A nanobody against ribosomal protein L18

The starting design was a 117-residue nanobody set against the β-strands of 50S ribosomal protein L18 from Auxenochlorella protothecoides. All structures and binding effects here are computed, not measured, and may be mistaken.

Target: MAGLQKVRPYQLQLFFSNKYAYAQIWKVSGDKHTVAAAASTIEKGLQEGLESTSDKGACARVAQTLAERAQAAGIDTVSWQRKPRQRFHGKVAALVTGLKEAGIKMM

Starting nanobody, numbered sequentially like the target: QVQLQESGGGLVQPGGSLRLSCAASGSISDGDNVGWYRQAPGKQREPVAISLGASITMYAEPVKGRFTISRDNAQNKVYLQMNSLKPEDTAVYYCWLLNIRRFPESWGQGTQVTVSS

The predicted pose of the binder on its target:
């Protein structure tokens, strides 16, 4: 069966530096990969009221902002593939859970 | 890992302009996060202009309206146009690249910008 009518998959990618949390939703279309939505605590507008730009609270802030931007772009479902060094706890869990609580479906 | 090399720094008078260039050894795509940090003597390295993928561009408050980041993916280059320079812009400027799907962050060696009469 040629399930050729495609939903273009949206992929969540996470990165944590010592100072900042980064999250991006990538749109994968064939061999093209583009960023459909992004948020990071490196953005001054996300830093207001944070004690740290790199803790679990920062990750929750990134999640809320990313969800808002994704929904504004018509994205309601993302997939997330854990990288070898990303375990589902701590910052990763805070960010992923925050997206789910804000209404993003996780596949 | 991508290698980054800055150029275009130098000595300039207040009110002048410089254009910094960053050459990447590998491909830059619209999904890459690129930017410029700076470090003044005795201070911590701080972000100056950041492009999160092709969709979000941010500037530190002291440089808004004066600095513009851009990228040329075909040439694997990132630029920082710096106008209306002030003495407080004096710093070493570092190119930064993060491919969020790959690790680690990449940093250039830095280029000195000195704004003085």
């Amino acid at each position: 069966m040629a399930g050729l009518q495609k939903v273009r998959p949206y992929q969540l990618q996470l990165f944590f530096s010592n100072k900042y949390a980064y999250a991006q939703i990538w749109k994968v279309s064939g061999d093209k990969h583009t960023v459909a939505a992004a948020a990071s605590t490196i953005e001054k507008g996300l830093q207001e009221g944070l004690e740290s730009t790199s803790d679990k609270g920062a990750c929750a802030r990134v999640a809320q902002t990313l969800a808002e931007r994704a929904q504004a772009a018509g994205i309601d479902t993302v997939s997330w593939q854990r990288k070898p060094r990303q375990r589902f706890h701590g910052k990763v869990a805070a960010l992923v859970t925050g997206l789910k609580e804000a209404g993003i479906k996780m596949m | 890992q991508v290698q980054l090399q800055e150029s275009g720094g130098g000595l300039v008078q207040p009110g002048g302009s410089l254009r910094l260039s960053c050459a990447a050894s590998g491909s830059i795509s619209d999904g890459d996060n690129v930017g410029w940090y700076r470090q003044a003597p005795g201070k911590q390295r701080e972000p100056v202009a950041i492009s999160l993928g092709a969709s979000i561009t941010m500037y530190a408050e002291p440089v808004k309206g004066r600095f513009t980041i851009s990228r040329d993916n075909a040439q694997n280059k990132v630029y920082l146009q710096m106008n209306s320079l002030k003495p407080e812009d004096t710093a070493v400027y570092y190119c930064w690249l993060l491919n969020i799907r790959r690790f680690p962050e990449s940093w250039g060696q830095g280029t000195q910008v000195t704004v003085s009469s």

CDR3 lay across the strands, with Trp96, Leu98, Ile100, Arg101, Phe103 and Glu105 meeting a patch that included the target's Phe15, Tyr22 and Trp26. Framework Pro47 and CDR2 residues Ile50, Leu52 and Met58 gathered around the target's loop residue Ile42, while Asn33 of CDR1 hydrogen-bonded to target Gln24. Each candidate was compared with its parent, the best design up to that point.

1. I100V, in CDR3, underperformed badly in silico. Ile100 had touched the target's Gln13, Leu14, Phe15, Tyr22, Ala23, Gln24 and Trp26, and its backbone had hydrogen-bonded to Lys83. Valine kept only Phe15 and Trp26, and the binder's Arg101 and Glu105 each lost a contact too. One carbon shorter, it probably could not reach far enough into this site.

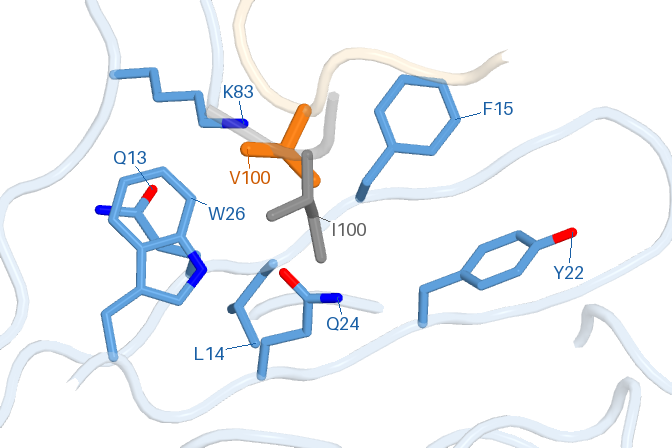
I100V beside target Phe15, Tyr22 and Trp26, with the old side chain gray, the new one orange and target residues blue. Each close-up shows one of several predicted models, with close polar atoms joined by dashes; the discussion ignores those that don't recur across predictions.

2. L52F/W96K/I100Q/E105K fell far below the parent, with no reliable binding mode predicted. Leu52, Trp96 and Ile100 had all leaned on target Tyr22, and Glu105 on Phe15. Putting charged or polar groups in place of hydrophobic ones at 96 and 100 may have suited this aromatic surface poorly, but the four effects could not be separated.

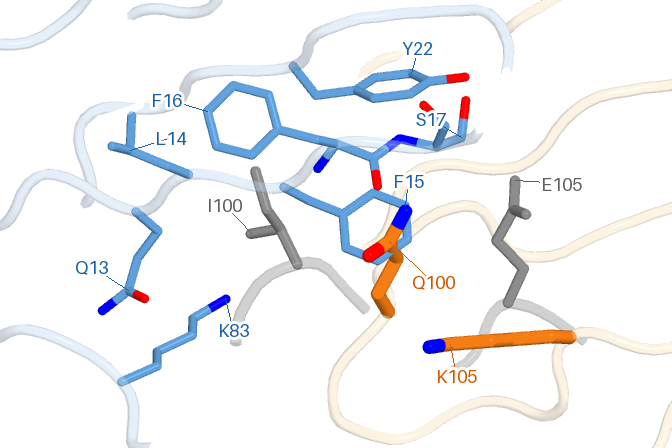
I100Q and E105K overlaid on the earlier pose, with target Phe15, Tyr22 and Lys83.

3. G31L/G53S/I100M outperformed the starting design in silico and became the parent. Both glycines had only grazed the target. Now Leu31 in CDR1 rested on its Trp26, His33 and Thr34, and Ser53 in CDR2 on its Val35. Met100 kept all of isoleucine's contacts except Trp26. The added side chains plausibly extended the interface, although no mutation was tested alone.

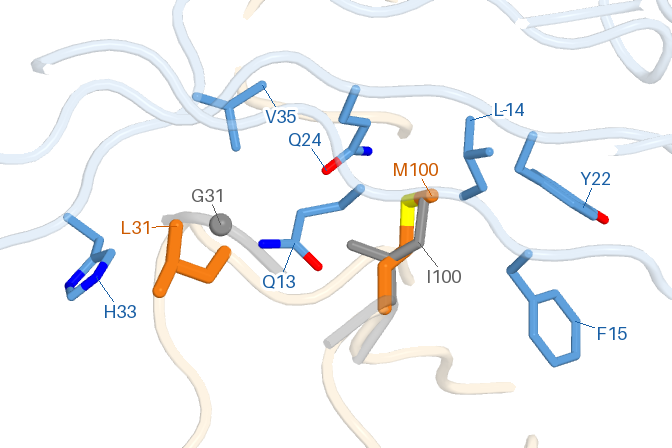
I100M and G31L with target Phe15, Tyr22, His33 and Val35.

4. A54S performed about level with the parent and was not kept. Neither alanine nor serine made a persistent target contact from this CDR2 position, so the extra hydroxyl apparently had little to act on.

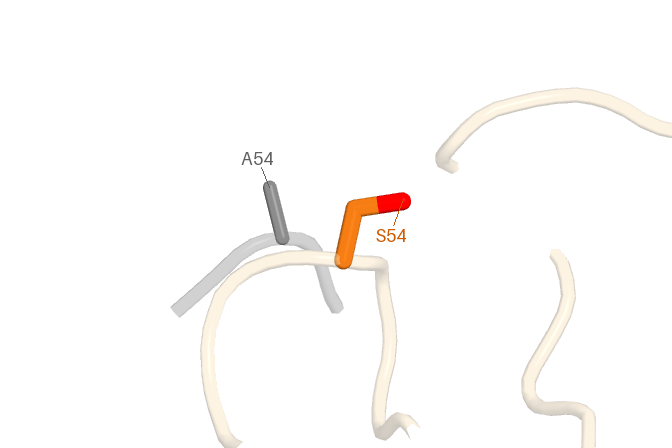
A54S, with no target residue near enough to draw.

5. I56V/M58T/L98E/M100T underperformed severely, and the model could not place it with confidence. In the parent, Ile56 had met target Ala38 and Glu43, and Met58 had met Ile42 and Lys44. Both were shortened. Meanwhile, a carboxylate replaced Leu98 beside the target's Phe15 and Tyr22, and a short polar residue replaced Met100. The combined loss of hydrophobic surface was a likely cause.

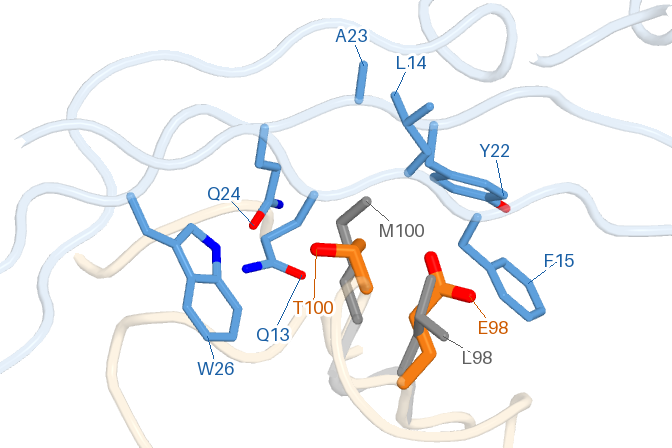
M100T and L98E overlaid on the earlier pose, with target Phe15, Tyr22 and Trp26.

6. D30P/L98M/E105G also came out far behind, without a dependable pose. Asp30 had only brushed target Val35, whereas Leu98 and Glu105 had both lain against Phe15. Proline restricts a backbone and glycine loosens it, so altered loop shapes may have mattered as much as altered contacts.

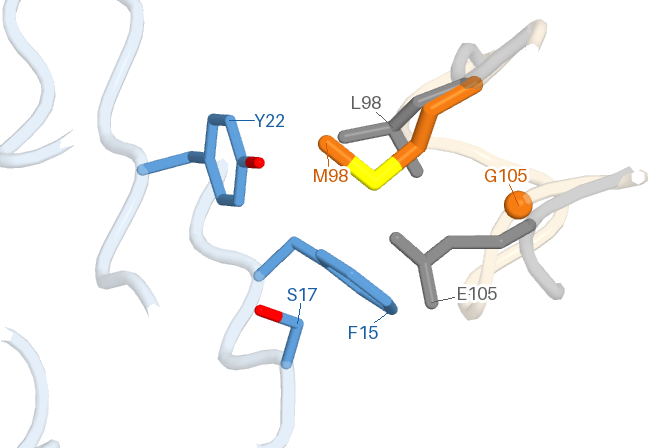
L98M and E105G overlaid on the earlier pose, with target Phe15, Ser17 and Tyr22.

7. L31F/S53G/M58I/M100V underperformed by a wide margin in silico. Phe31 lost target Thr34, Gly53 scarcely reached Val35, and Ile58 exchanged Ile42 and Lys44 for Glu43. Val100 again held only Phe15 and Trp26. Since valine alone had been so costly in the first candidate, it was the leading suspect.

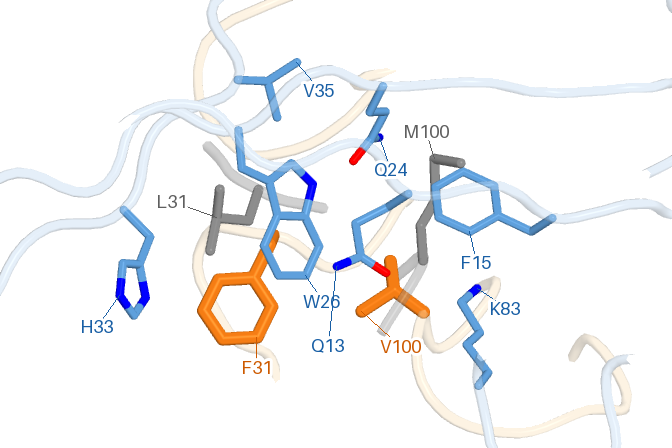
M100V and L31F with target Phe15, Trp26 and His33.

8. N33H, in CDR1, underperformed the parent. Histidine traded asparagine's hydrogen bond to target Gln24 for packing against Tyr22 and Gln24. The binder's Leu31 gained a backbone hydrogen bond to Gln24 and Leu52 reached target Ser40, but Ser53 left Val35. The ring may have fitted awkwardly, though these mixed changes gave no clear explanation.

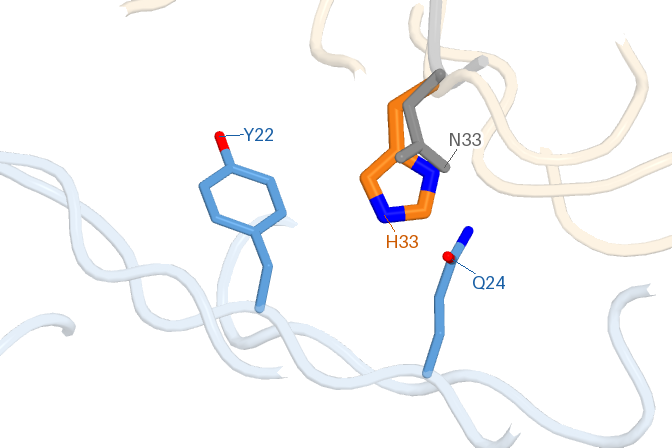
N33H with target Tyr22 and Gln24.

9. F103G outperformed the parent in silico and was carried forward. Although Phe103 had touched the target in the starting design, it had no stable contact in this parent, and glycine only skimmed target Phe15. The contacts did not explain the gain. Perhaps CDR3 settled more easily without an idle ring.

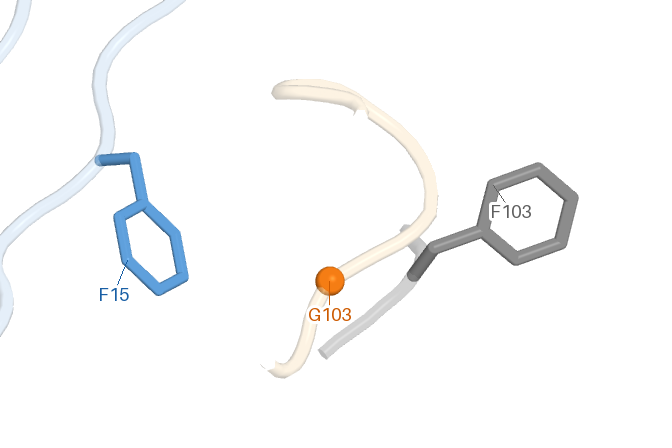
F103G with target Phe15.

10. L31Y/L52V/N99S fared much worse than the new parent, and its placement was uncertain. Leu52 had spanned the target's Tyr22, Ile42 and Glu43, a distance valine might struggle to cover. Tyrosine also brought a large ring to Leu31's site by target Trp26, while Asn99 had hardly touched the target. Which mutation mattered remained open.

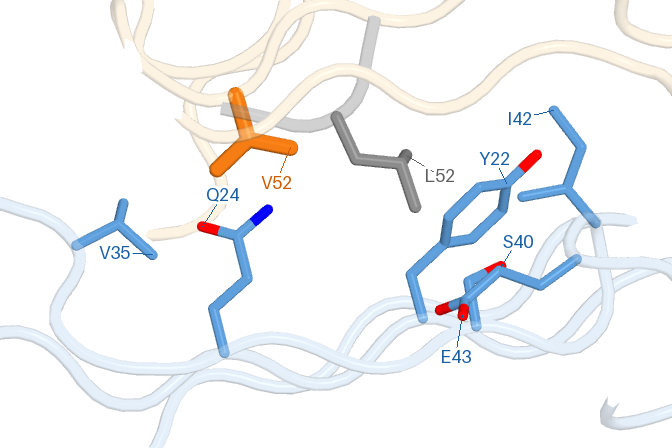
L52V with target Tyr22, Ile42 and Glu43.

11. With L31Y/M58V/W96M, the design underperformed heavily. Tyr31 retained none of leucine's steady contacts, Met96 lost tryptophan's hold on target Tyr22, and Val58 kept Ile42 but exchanged Lys44 for Glu43. New hydrogen bonds, from binder Asp32 to target His33 and from the Leu52 backbone to Gln24, apparently could not make up for the lost packing.

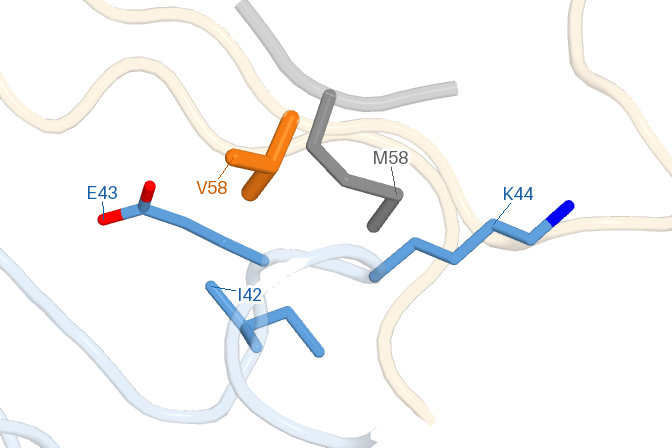
M58V with target Ile42, Glu43 and Lys44.

12. M58F underperformed in silico. Methionine had reached both Ile42 in the target's loop and Lys44 in the adjoining helix. Phenylalanine touched only Glu43, which the binder's Ile56 now lost. A flexible, unbranched chain seemed to follow this surface better than a rigid ring.

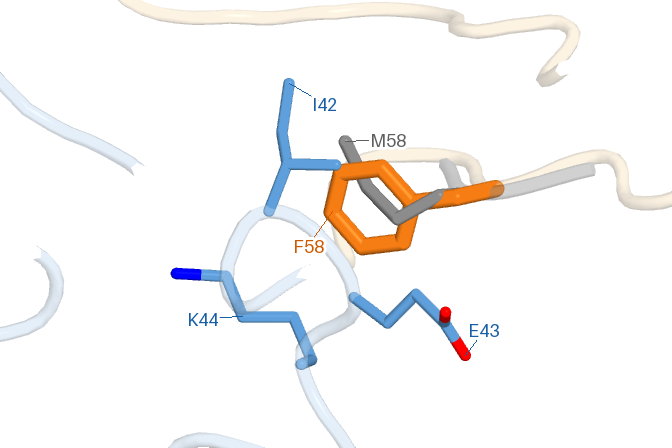
M58F with target Ile42, Glu43 and Lys44.

13. E105F, in CDR3, left the design far behind its parent. Glu105 had lain against target Phe15, but phenylalanine found no lasting contact there or elsewhere, so no aromatic pairing resulted. One lost contact hardly explained so large a drop, and glutamate may also have helped through its charge or the shape of the loop.

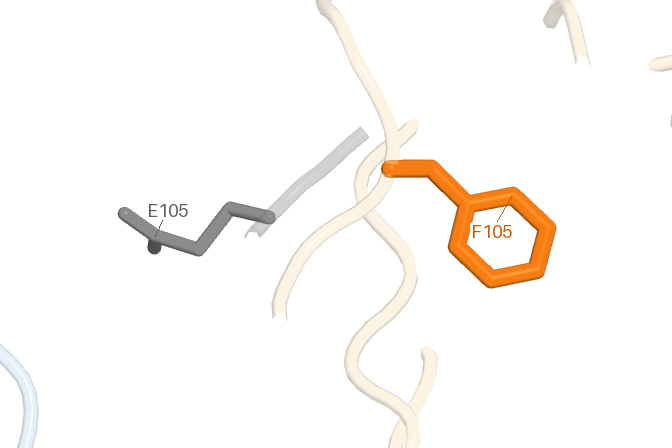
E105F, with the old binder overlaid on the new pose and no target residue near enough to draw.

14. I50L/L52I/S53K/L98F underperformed sharply and yielded no trustworthy complex. Ile50 and Leu52 had shared target Ile42, Ser53 had sat against Val35, and Leu98 against Phe15 and Tyr22. The first two mutations merely moved a branch point, while the others added considerable bulk. Crowding was plausible but could not be pinned on one position.

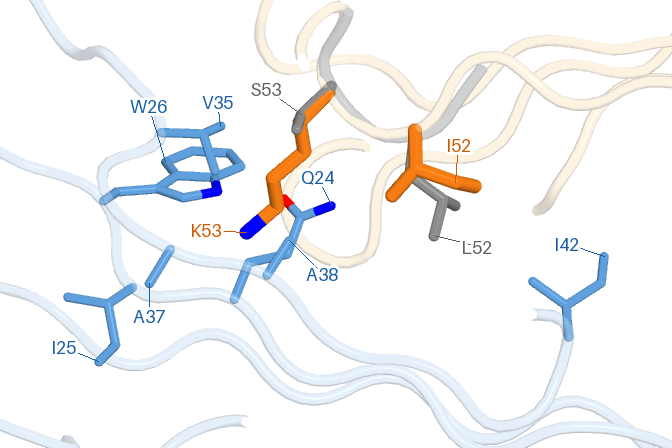
L52I and S53K overlaid on the earlier pose, with target Gln24, Val35 and Ile42.

15. L31V/N33I/A54G/M100I outperformed the parent in silico and replaced it. Val31 kept leucine's contacts and added target Val35 and a backbone hydrogen bond to Gln24. Ile33 packed against Gln24 instead of hydrogen-bonding to it, and Gly54 stayed clear of the target. Ile100 regained Trp26 and the backbone bond to Lys83, which this parent lacked. The binder's Leu52 also gained Ser40 and a backbone bond to Gln24, while Ile56 moved from Glu43 to Arg69. A closer fit around the target's Gln24 may explain the gain, but credit belonged to the set.

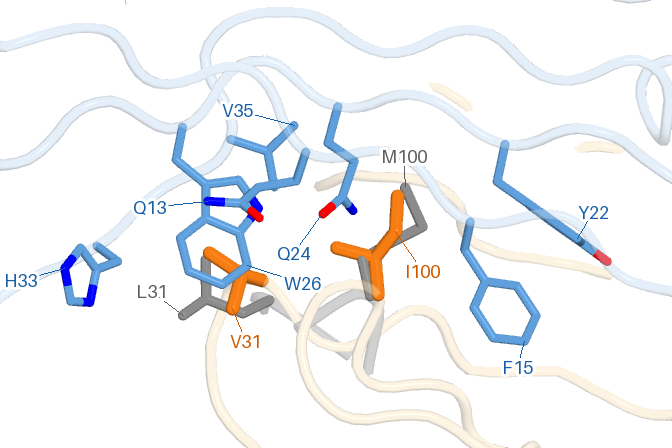
M100I and L31V with target Gln24, Trp26, His33 and Val35.

16. I50W/S53W/I56W/Y59D dropped far below that parent, with no convincing pose. Ile50, Ser53 and Ile56 had met the target's Ile42, Val35 and Arg69 respectively, and Tyr59 had just grazed Lys44. Three tryptophans probably overfilled the CDR2 face, though the new charge could also have contributed.

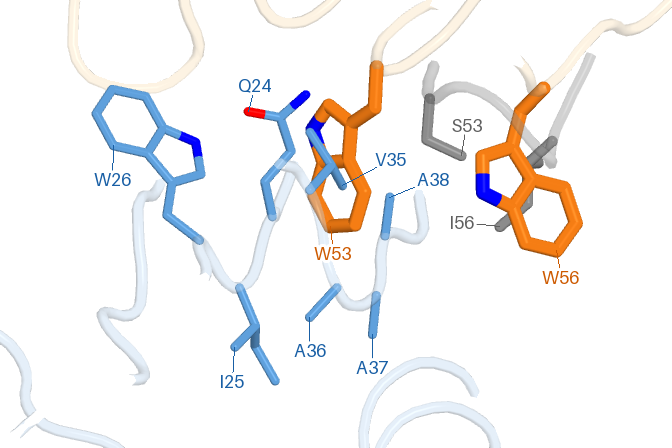
S53W and I56W overlaid on the earlier pose, with target Gln24, Trp26 and Val35.

Candidate 15 was the best overall, far outperforming the starting design in silico with a confidently predicted interface. Its net mutations were G31V/N33I/G53S/A54G/F103G.

Final nanobody: QVQLQESGGGLVQPGGSLRLSCAASGSISDVDIVGWYRQAPGKQREPVAISLSGSITMYAEPVKGRFTISRDNAQNKVYLQMNSLKPEDTAVYYCWLLNIRRGPESWGQGTQVTVSS

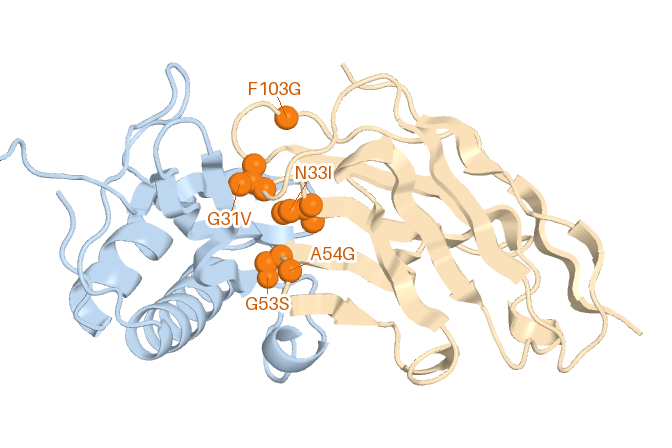
The final complex, with the target pale blue, the binder pale orange and side chains that differ from the start as orange spheres.

For this target, the predictions favor a medium-sized hydrophobic residue at binder position 100, isoleucine or methionine, long enough to reach across the target's Gln13 to Phe15 and Tyr22 to Gln24. Around it they favor keeping Trp96 and Leu98 on Tyr22, Glu105 on Phe15, and Arg101 by Gln11 and Trp26. In CDR2 they favor Ile50, Leu52 and a flexible Met58 around target Ile42, with a small Ser53 against Val35. In CDR1 they favor compact aliphatic side chains, Val31 by target Trp26 and Ile33 on Gln24, with binder backbone supplying the hydrogen bonds to Gln24. Apart from 58, 100 and 105, these preferences rest mostly on retained contacts and combined mutations.

Single mutations argue against valine at 100, histidine at 33 and phenylalanine at 58 or 105, and favor glycine over phenylalanine at 103. With less certainty, the predictions also disfavor rings at 31, extra bulk in CDR2 and polar replacements at 96, 98 and 100. Throughout, well-fitted side chains were favored over larger ones.